Target, a bacterial acyl carrier protein: MADFEKIKSIIVEQLGVDESEVNIDAHFINDLGADSLDTVELVMALEEEFGVEISDEIAEKIQTVGDVIKHIDSLKQ

Starting nanobody: QVQLVESGGGLVQAGGSLRLSCAASGRTSSIAIMAWFRQAPGKEREFVAAVNSSGRSVYADSVKGRFTISRDNAKNTVFLQMNSLKPEDTAVYYCAAGLEVVRVRRPESYDYWGQGTQVTVSS

The predicted pose of the binder on its target:
Amino acid sequence: MADFEKIKSIIVEQLGVDESEVNIDAHFINDLGADSLDTVELVMALEEEFGVEISDEIAEKIQTVGDVIKHIDSLKQ
Amino acid sequence: QVQLVESGGGLVQAGGSLRLSCAASGRTSSIAIMAWFRQAPGKEREFVAAVNSSGRSVYADSVKGRFTISRDNAKNTVFLQMNSLKPEDTAVYYCAAGLEVVRVRRPESYDYWGQGTQVTVSS
């Protein structure tokens, strides 16, 4: 919730997609054209931007924009 | 500015192992990502592996399971452990450092580069 605009900016930059395509239900692979390595790179960028460490278990569960928001909000608490 | 110095290259038989090191000096606190690329004669520079400051790594498919990238943040050093080496791994290996984590498999995303170290794998 709190960081949606920043997370959207990261996704746009990493995947080269239009801002209008990045909504909470968008699936990185199915909707935004990411490959499996793109999703790992996205997690790397999120860790650096927010100063968090995302576990491999959580990273494997990240499939949608909403998943990112949920897990980033959880780690910042 | 950041300076990168690679070491650990050499000649090794197929099936062997080699460990590359890259020491960073200068304004190293700004480094967000470190990576290895390689270039064989007559080929374009190819992504090998990258690691961010938390230790998360990504690998090219051609090396996954055989190579391990790791980072010692206290020494500002990145390593590439290369196991089960093949003649196809023969190349000059370059260390790279980036100030932002953006499209880490693209050479254009990296701000600093080392001079390269030769790795030769004989059959």

The site is a mostly helical, strongly acidic surface of the target. It includes E13 and Q14, the stretch from D35 to E49 with its nonpolar L37, V40, V43 and M44, and the neighboring G51 to D56. The nanobody meets it mainly through CDR2 and CDR3, and numbering is sequential along each chain. All structures and binding outcomes here come from prediction, not experiment.

## Round 1

Binder S57, in CDR2, only grazes target V40 and M44. What does S57->D do?

Prediction: The ranking is essentially unchanged, so the starting design remains the current lead. The aspartate brushes target V40 alone, and the position is probably too peripheral for its charge to matter.

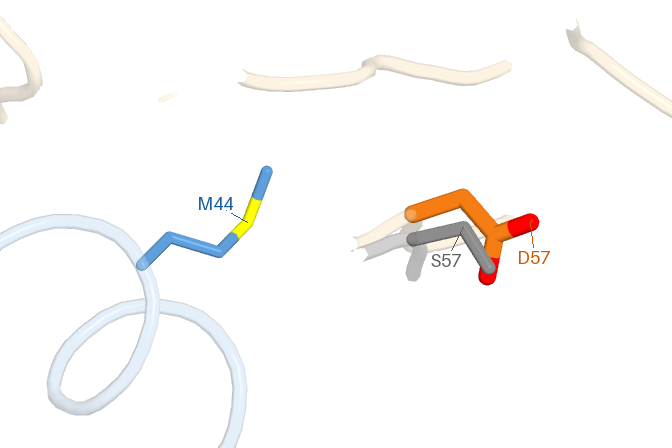
S57->D near target M44, with the old side chain gray, the new one orange and target residues blue. Each close-up shows one of several predicted models, with close polar atoms joined by dashes; a bond that most other predictions lack is treated as absent in the text.

## Round 2

In CDR3, binder R103 hydrogen-bonds to target E13 and Q14, while R105 forms salt bridges with target D35, D38 and E41 and rests against L37. What follows from R103->G/R105->M?

Prediction: The variant ranks about level and is not kept. The salt bridges vanish, M105 stays against target L37, and the G103 backbone bonds to target E41. Binder S54 also gains packing, so new contacts may offset the losses.

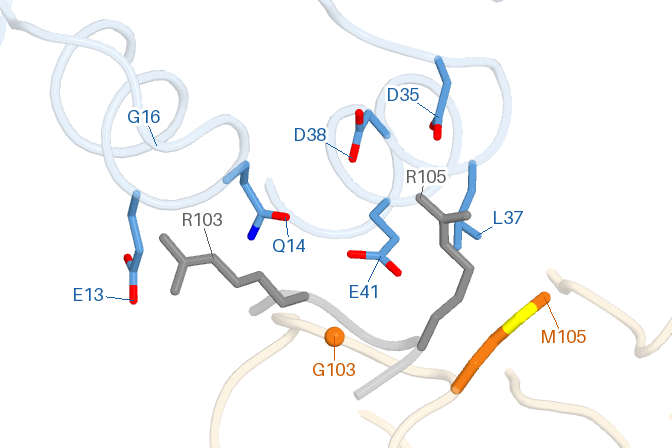
R103->G/R105->M with target E13, Q14, D35, L37, D38 and E41.

## Round 3

Binder S54 hydrogen-bonds to target E47, and binder V102 leans on target E13. How does S54->W/V102->I fare?

Prediction: It ranks better and becomes the current lead. W54 bonds to the backbone of target E47 and spreads over E47, G51, V52 and E53, while I102 keeps the valine's contact. The added surface under the indole is the likelier cause, though the replacements arrive together.

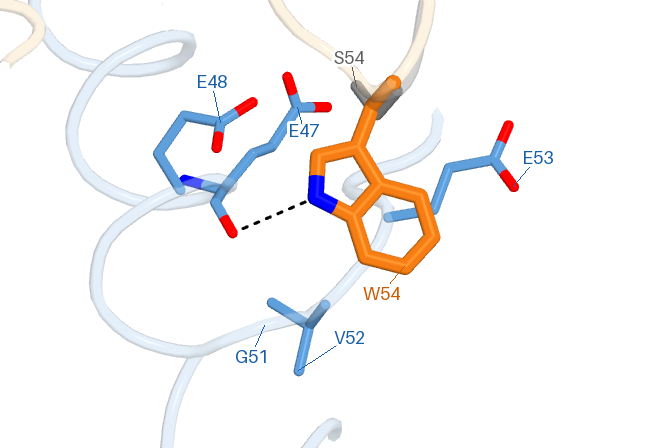
S54->W with target E47, E48, G51, V52 and E53.

## Round 4

Binder I102 lies against target E13. Does I102->L make a difference?

Prediction: The modelled interaction holds steady, and I102 stays. Leucine makes the same contact, suggesting that the branching of this side chain matters little.

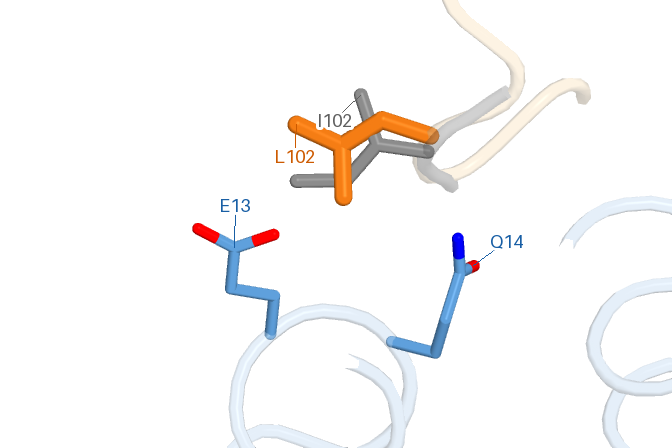
I102->L beside target E13 and Q14.

## Round 5

Binder V101 sits against target M44, A45 and E48, with a backbone hydrogen bond to Q14. What happens with V101->S?

Prediction: The modelled interaction gets stronger, and S101 joins the current lead. Serine retains only the contact with target E48, while binder R103 gains packing on target Q14. A smaller, polar residue may let the loop settle, but the contacts do not clearly explain the gain.

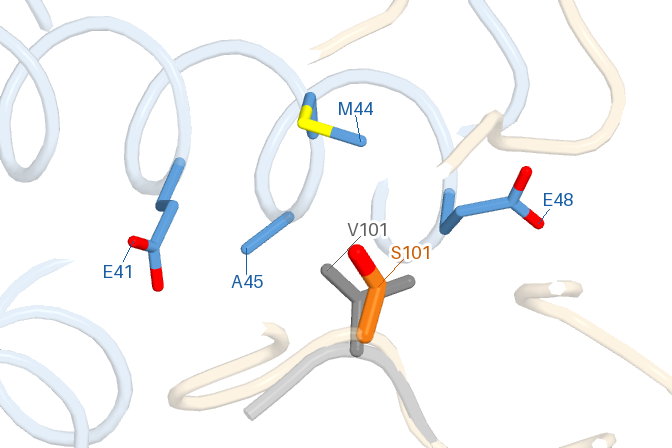
V101->S among target E41, M44, A45 and E48.

## Round 6

Binder N52 hydrogen-bonds to target E47 and the M44 backbone, and nestles against M44 and E48. Binder S57 skims target V40, and binder E100 lies near the like-charged target E13. What does N52->W/S57->L/E100->Y bring?

Prediction: It ranks far worse and is dropped. The model finds no reliable placement, so new contacts cannot be read. Tryptophan may be too large for the asparagine's close polar fit, although any of the three could contribute.

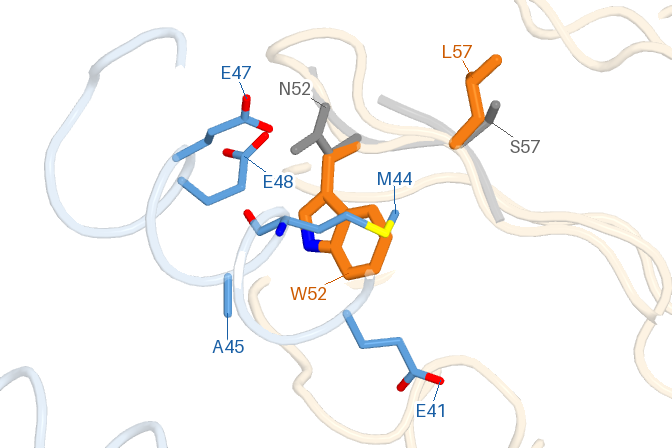
N52->W/S57->L laid onto the earlier design's pose, with target M44, E47 and E48.

## Round 7

Binder I33, in CDR1, lightly touches target M44. Binder S53 hydrogen-bonds to target E48, which binder S101 also contacts. How does I33->D/S53->T/S101->N compare?

Prediction: The combination is computed to be strongly unfavorable and is set aside. T53 preserves the hydrogen bonds and N101 adds one to the target M44 backbone, but D33 puts a negative charge near target E48, and binder A32 loses its contact there. Repulsion is a plausible cause, with crowding at 101 another.

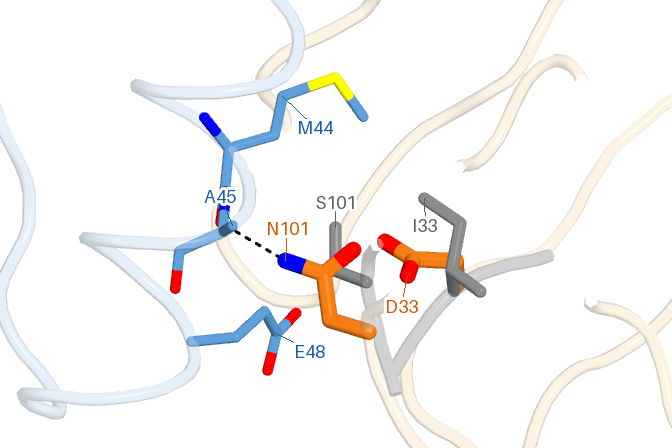
I33->D/S101->N with target M44, A45 and E48.

## Round 8

Binder N52 and S53 together hydrogen-bond to target M44, E47 and E48. What is the effect of N52->A/S53->T?

Prediction: The variant ranks much worse, with no dependable pose, and the current lead stands. Alanine cannot make the asparagine's side-chain hydrogen bonds, whereas threonine keeps a hydroxyl, so position 52 is the likelier source of the loss.

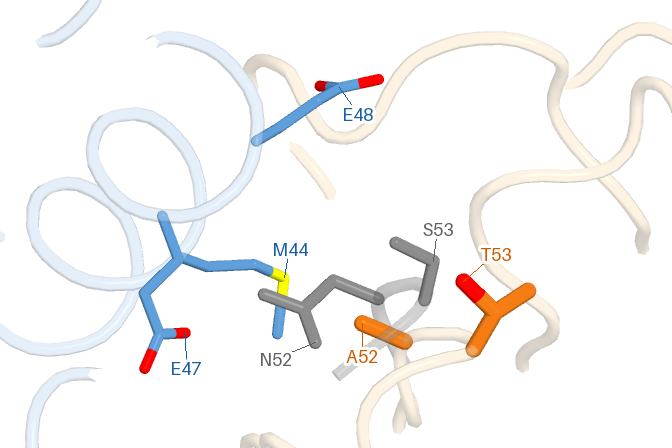
N52->A/S53->T with target M44, E47 and E48.

## Round 9

Binder W54 covers target E47 and G51 to E53. Binder R56 forms salt bridges with target E47 and D56, bonds to the I54 backbone and lies along V43 and M44. Where does W54->K/R56->F land?

Prediction: The modelled interaction gets far weaker, and neither replacement is kept. F56 finds nonpolar partners in target V40, V43, M44 and A59 but makes none of the arginine's polar bonds. K54 loses the backbone bond to target E47 and the contact with V52. Both losses probably count.

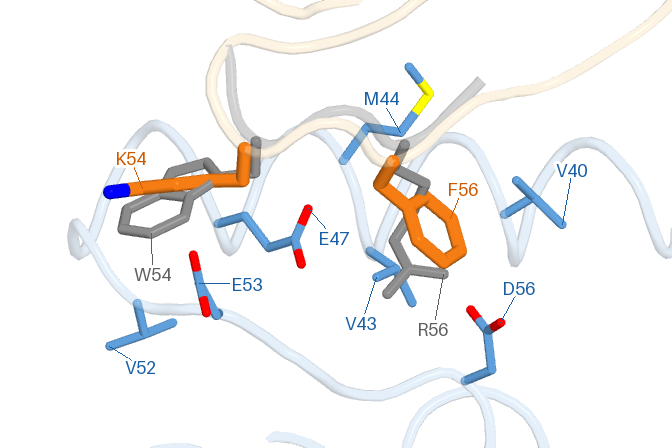
W54->K/R56->F with target V43, M44, E47, V52, E53 and D56.

## Round 10

Binder V51 has only a glancing contact with target M44, while binder R56 bridges target E47 and D56. What comes of V51->I/R56->F?

Prediction: This pair also ranks far worse and is discarded, with no trustworthy pose to inspect. W54 is intact this time, which points to the loss of R56 as a shared cause, though I51 may play a part.

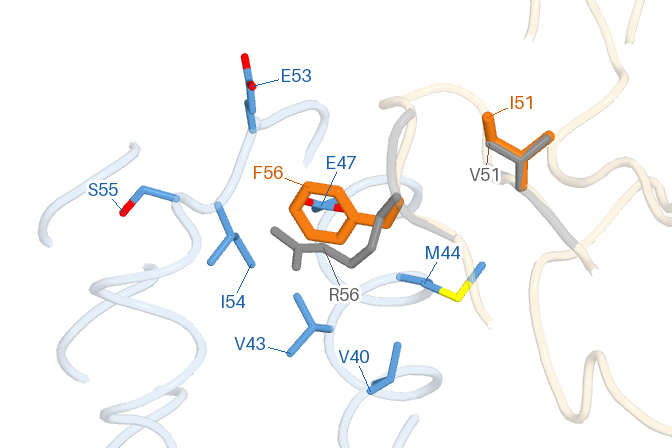
V51->I/R56->F laid onto the earlier design's pose, with target V43, M44, E47 and I54.

## Round 11

Binder A32 touches target E48, and binder W54 lies across target E47 and G51 to E53. How does A32->I/W54->S do?

Prediction: It is computed to be strongly unfavorable, so the current lead is retained. I32 still meets target E48, but binder S101 no longer does, and S54 offers just a hydrogen bond to target E47. Giving up the indole's broad contact is the likely cost, consistent with round 3, though I32 is not tested alone.

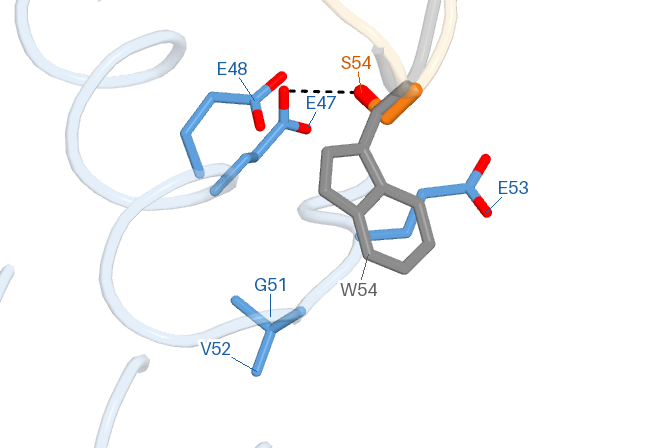
W54->S with target E47, E48, G51, V52 and E53.

## Round 12

In the current lead, binder S57 just brushes target V40. What does S57->D do in this setting?

Prediction: The ranking again hardly moves, and serine stays. Aspartate makes the same faint contact, as expected at the rim of an interface.

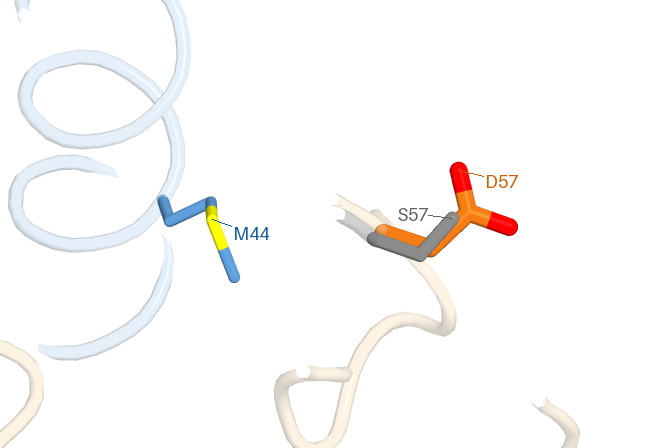
S57->D near target M44.

## Round 13

Binder R103 rests against target E13 and Q14 and hydrogen-bonds to both. What results from R103->Y?

Prediction: The modelled interaction becomes much weaker, and the replacement is rejected. Y103 keeps only the bond to the target E13 backbone. Binder S101 gains a bond to target Q14, but binder V104 loses its bond to target E41, and binder R105 its salt bridge with target D35. Since glycine was tolerated in round 2's pair, the trouble may be a bulky ring shifting the loop more than the missing charge.

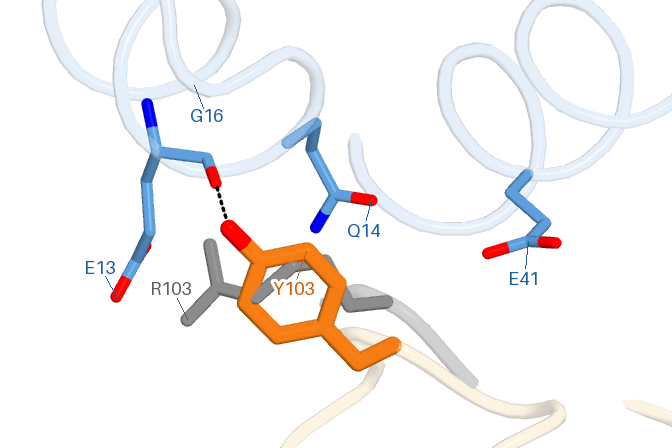
R103->Y with target E13, Q14, G16 and E41.

## Round 14

Binder S53 hydrogen-bonds to target E48, binder Y59 grazes target L37, and binder E100 sits near the negative charge of target E13. What does S53->T/Y59->R/E100->R yield?

Prediction: The set is computed to be favorable and becomes the current lead. R100 forms salt bridges with target E13 and E49, T53 adds packing to its bonds with target E48, and R59 remains marginal. Turning repulsion into attraction at 100 is the most plausible reason, though it is not isolated. The result also suggests that T53 was not the main problem in rounds 7 and 8.

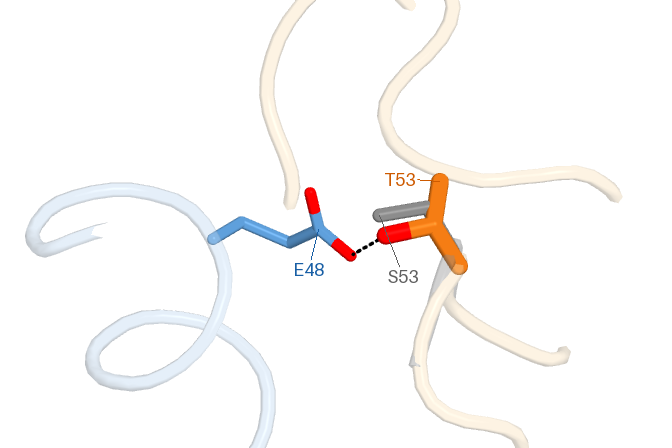
S53->T beside target E48.

## Round 15

Binder V58 lies on target L37 and M44, binder S101 touches target E48, and binder R105 pairs with target D35, D38 and E41. How does V58->F/S101->G/R105->D turn out?

Prediction: It ranks far worse and is not carried forward. F58 extends its packing to target V40 and E41, but G101 makes only faint contacts, and binder N52 loses its bond to target M44. D105 trades the salt bridges for a like charge near target E41. Because neutral methionine was tolerated in round 2's pair, that repulsion may matter more than the lost bridges.

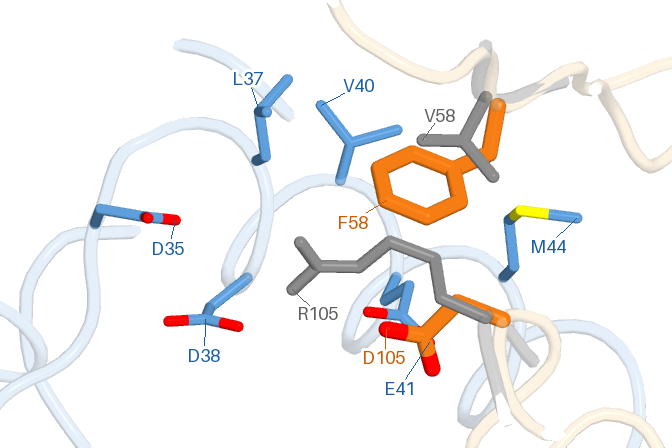
V58->F/R105->D with target D35, L37, D38, V40, E41 and M44.

## Round 16

Binder T53 hydrogen-bonds to target E48, binder R56 links target E47, I54 and D56, and binder R103 contacts target Q14. What is the outcome of T53->R/R56->N/R103->K?

Prediction: The modelled interaction weakens sharply, leaving the current lead in place. R53 gains a salt bridge with target E48, and K103 preserves the contacts with target Q14. The shorter N56 reaches only target M44 and E47, without salt bridges, which probably outweighs the gain.

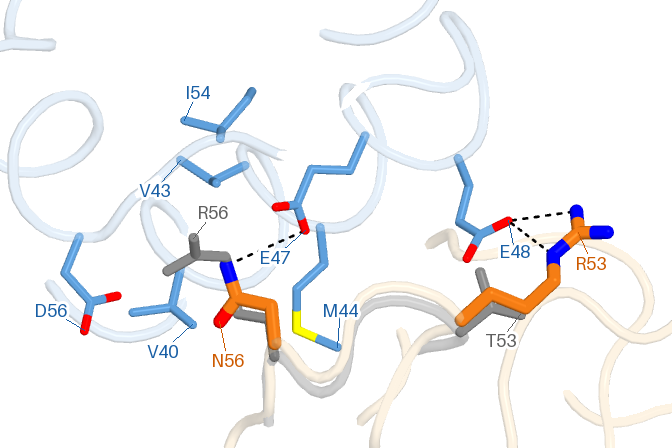
T53->R/R56->N with target V43, M44, E47, E48, I54 and D56.

## The final design

The best design overall is the one from round 14: QVQLVESGGGLVQAGGSLRLSCAASGRTSSIAIMAWFRQAPGKEREFVAAVNTWGRSVRADSVKGRFTISRDNAKNTVFLQMNSLKPEDTAVYYCAAGLRSIRVRRPESYDYWGQGTQVTVSS

It carries S53->T/S54->W/Y59->R/E100->R/V101->S/V102->I, ranks far better than the start and has a confidently predicted interface.

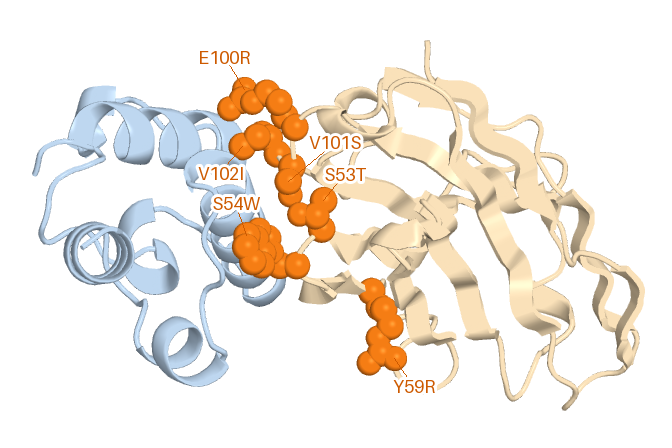
The final complex, with the target pale blue, the binder pale orange and side chains that differ from the start as orange spheres.

## What this target wants

The predictions favor a binder that answers the target's acids with well-placed arginines and hydrogen bonds. In CDR2, that means N52 against target M44 and E47, serine or threonine at 53 for target E48, a broad tryptophan at 54 over target G51 to E53, and R56 spanning target E47 and D56. Binder V58 covers the nonpolar target L37 and M44.

In CDR3, they favor R100 facing target E13 and E49, serine over valine at 101, and isoleucine or leucine at 102. Binder R103, V104 and R105 hold target Q14, E41 and the nearby aspartates, although the two arginines can be replaced together at little predicted cost. Binder position 57 accepts serine or aspartate.

The changes to avoid are acidic side chains near target E41 or E48, tyrosine at binder position 103, and loss of binder N52, W54 or R56. Apart from the tyrosine, these cautions are inferred from replacements made in combination.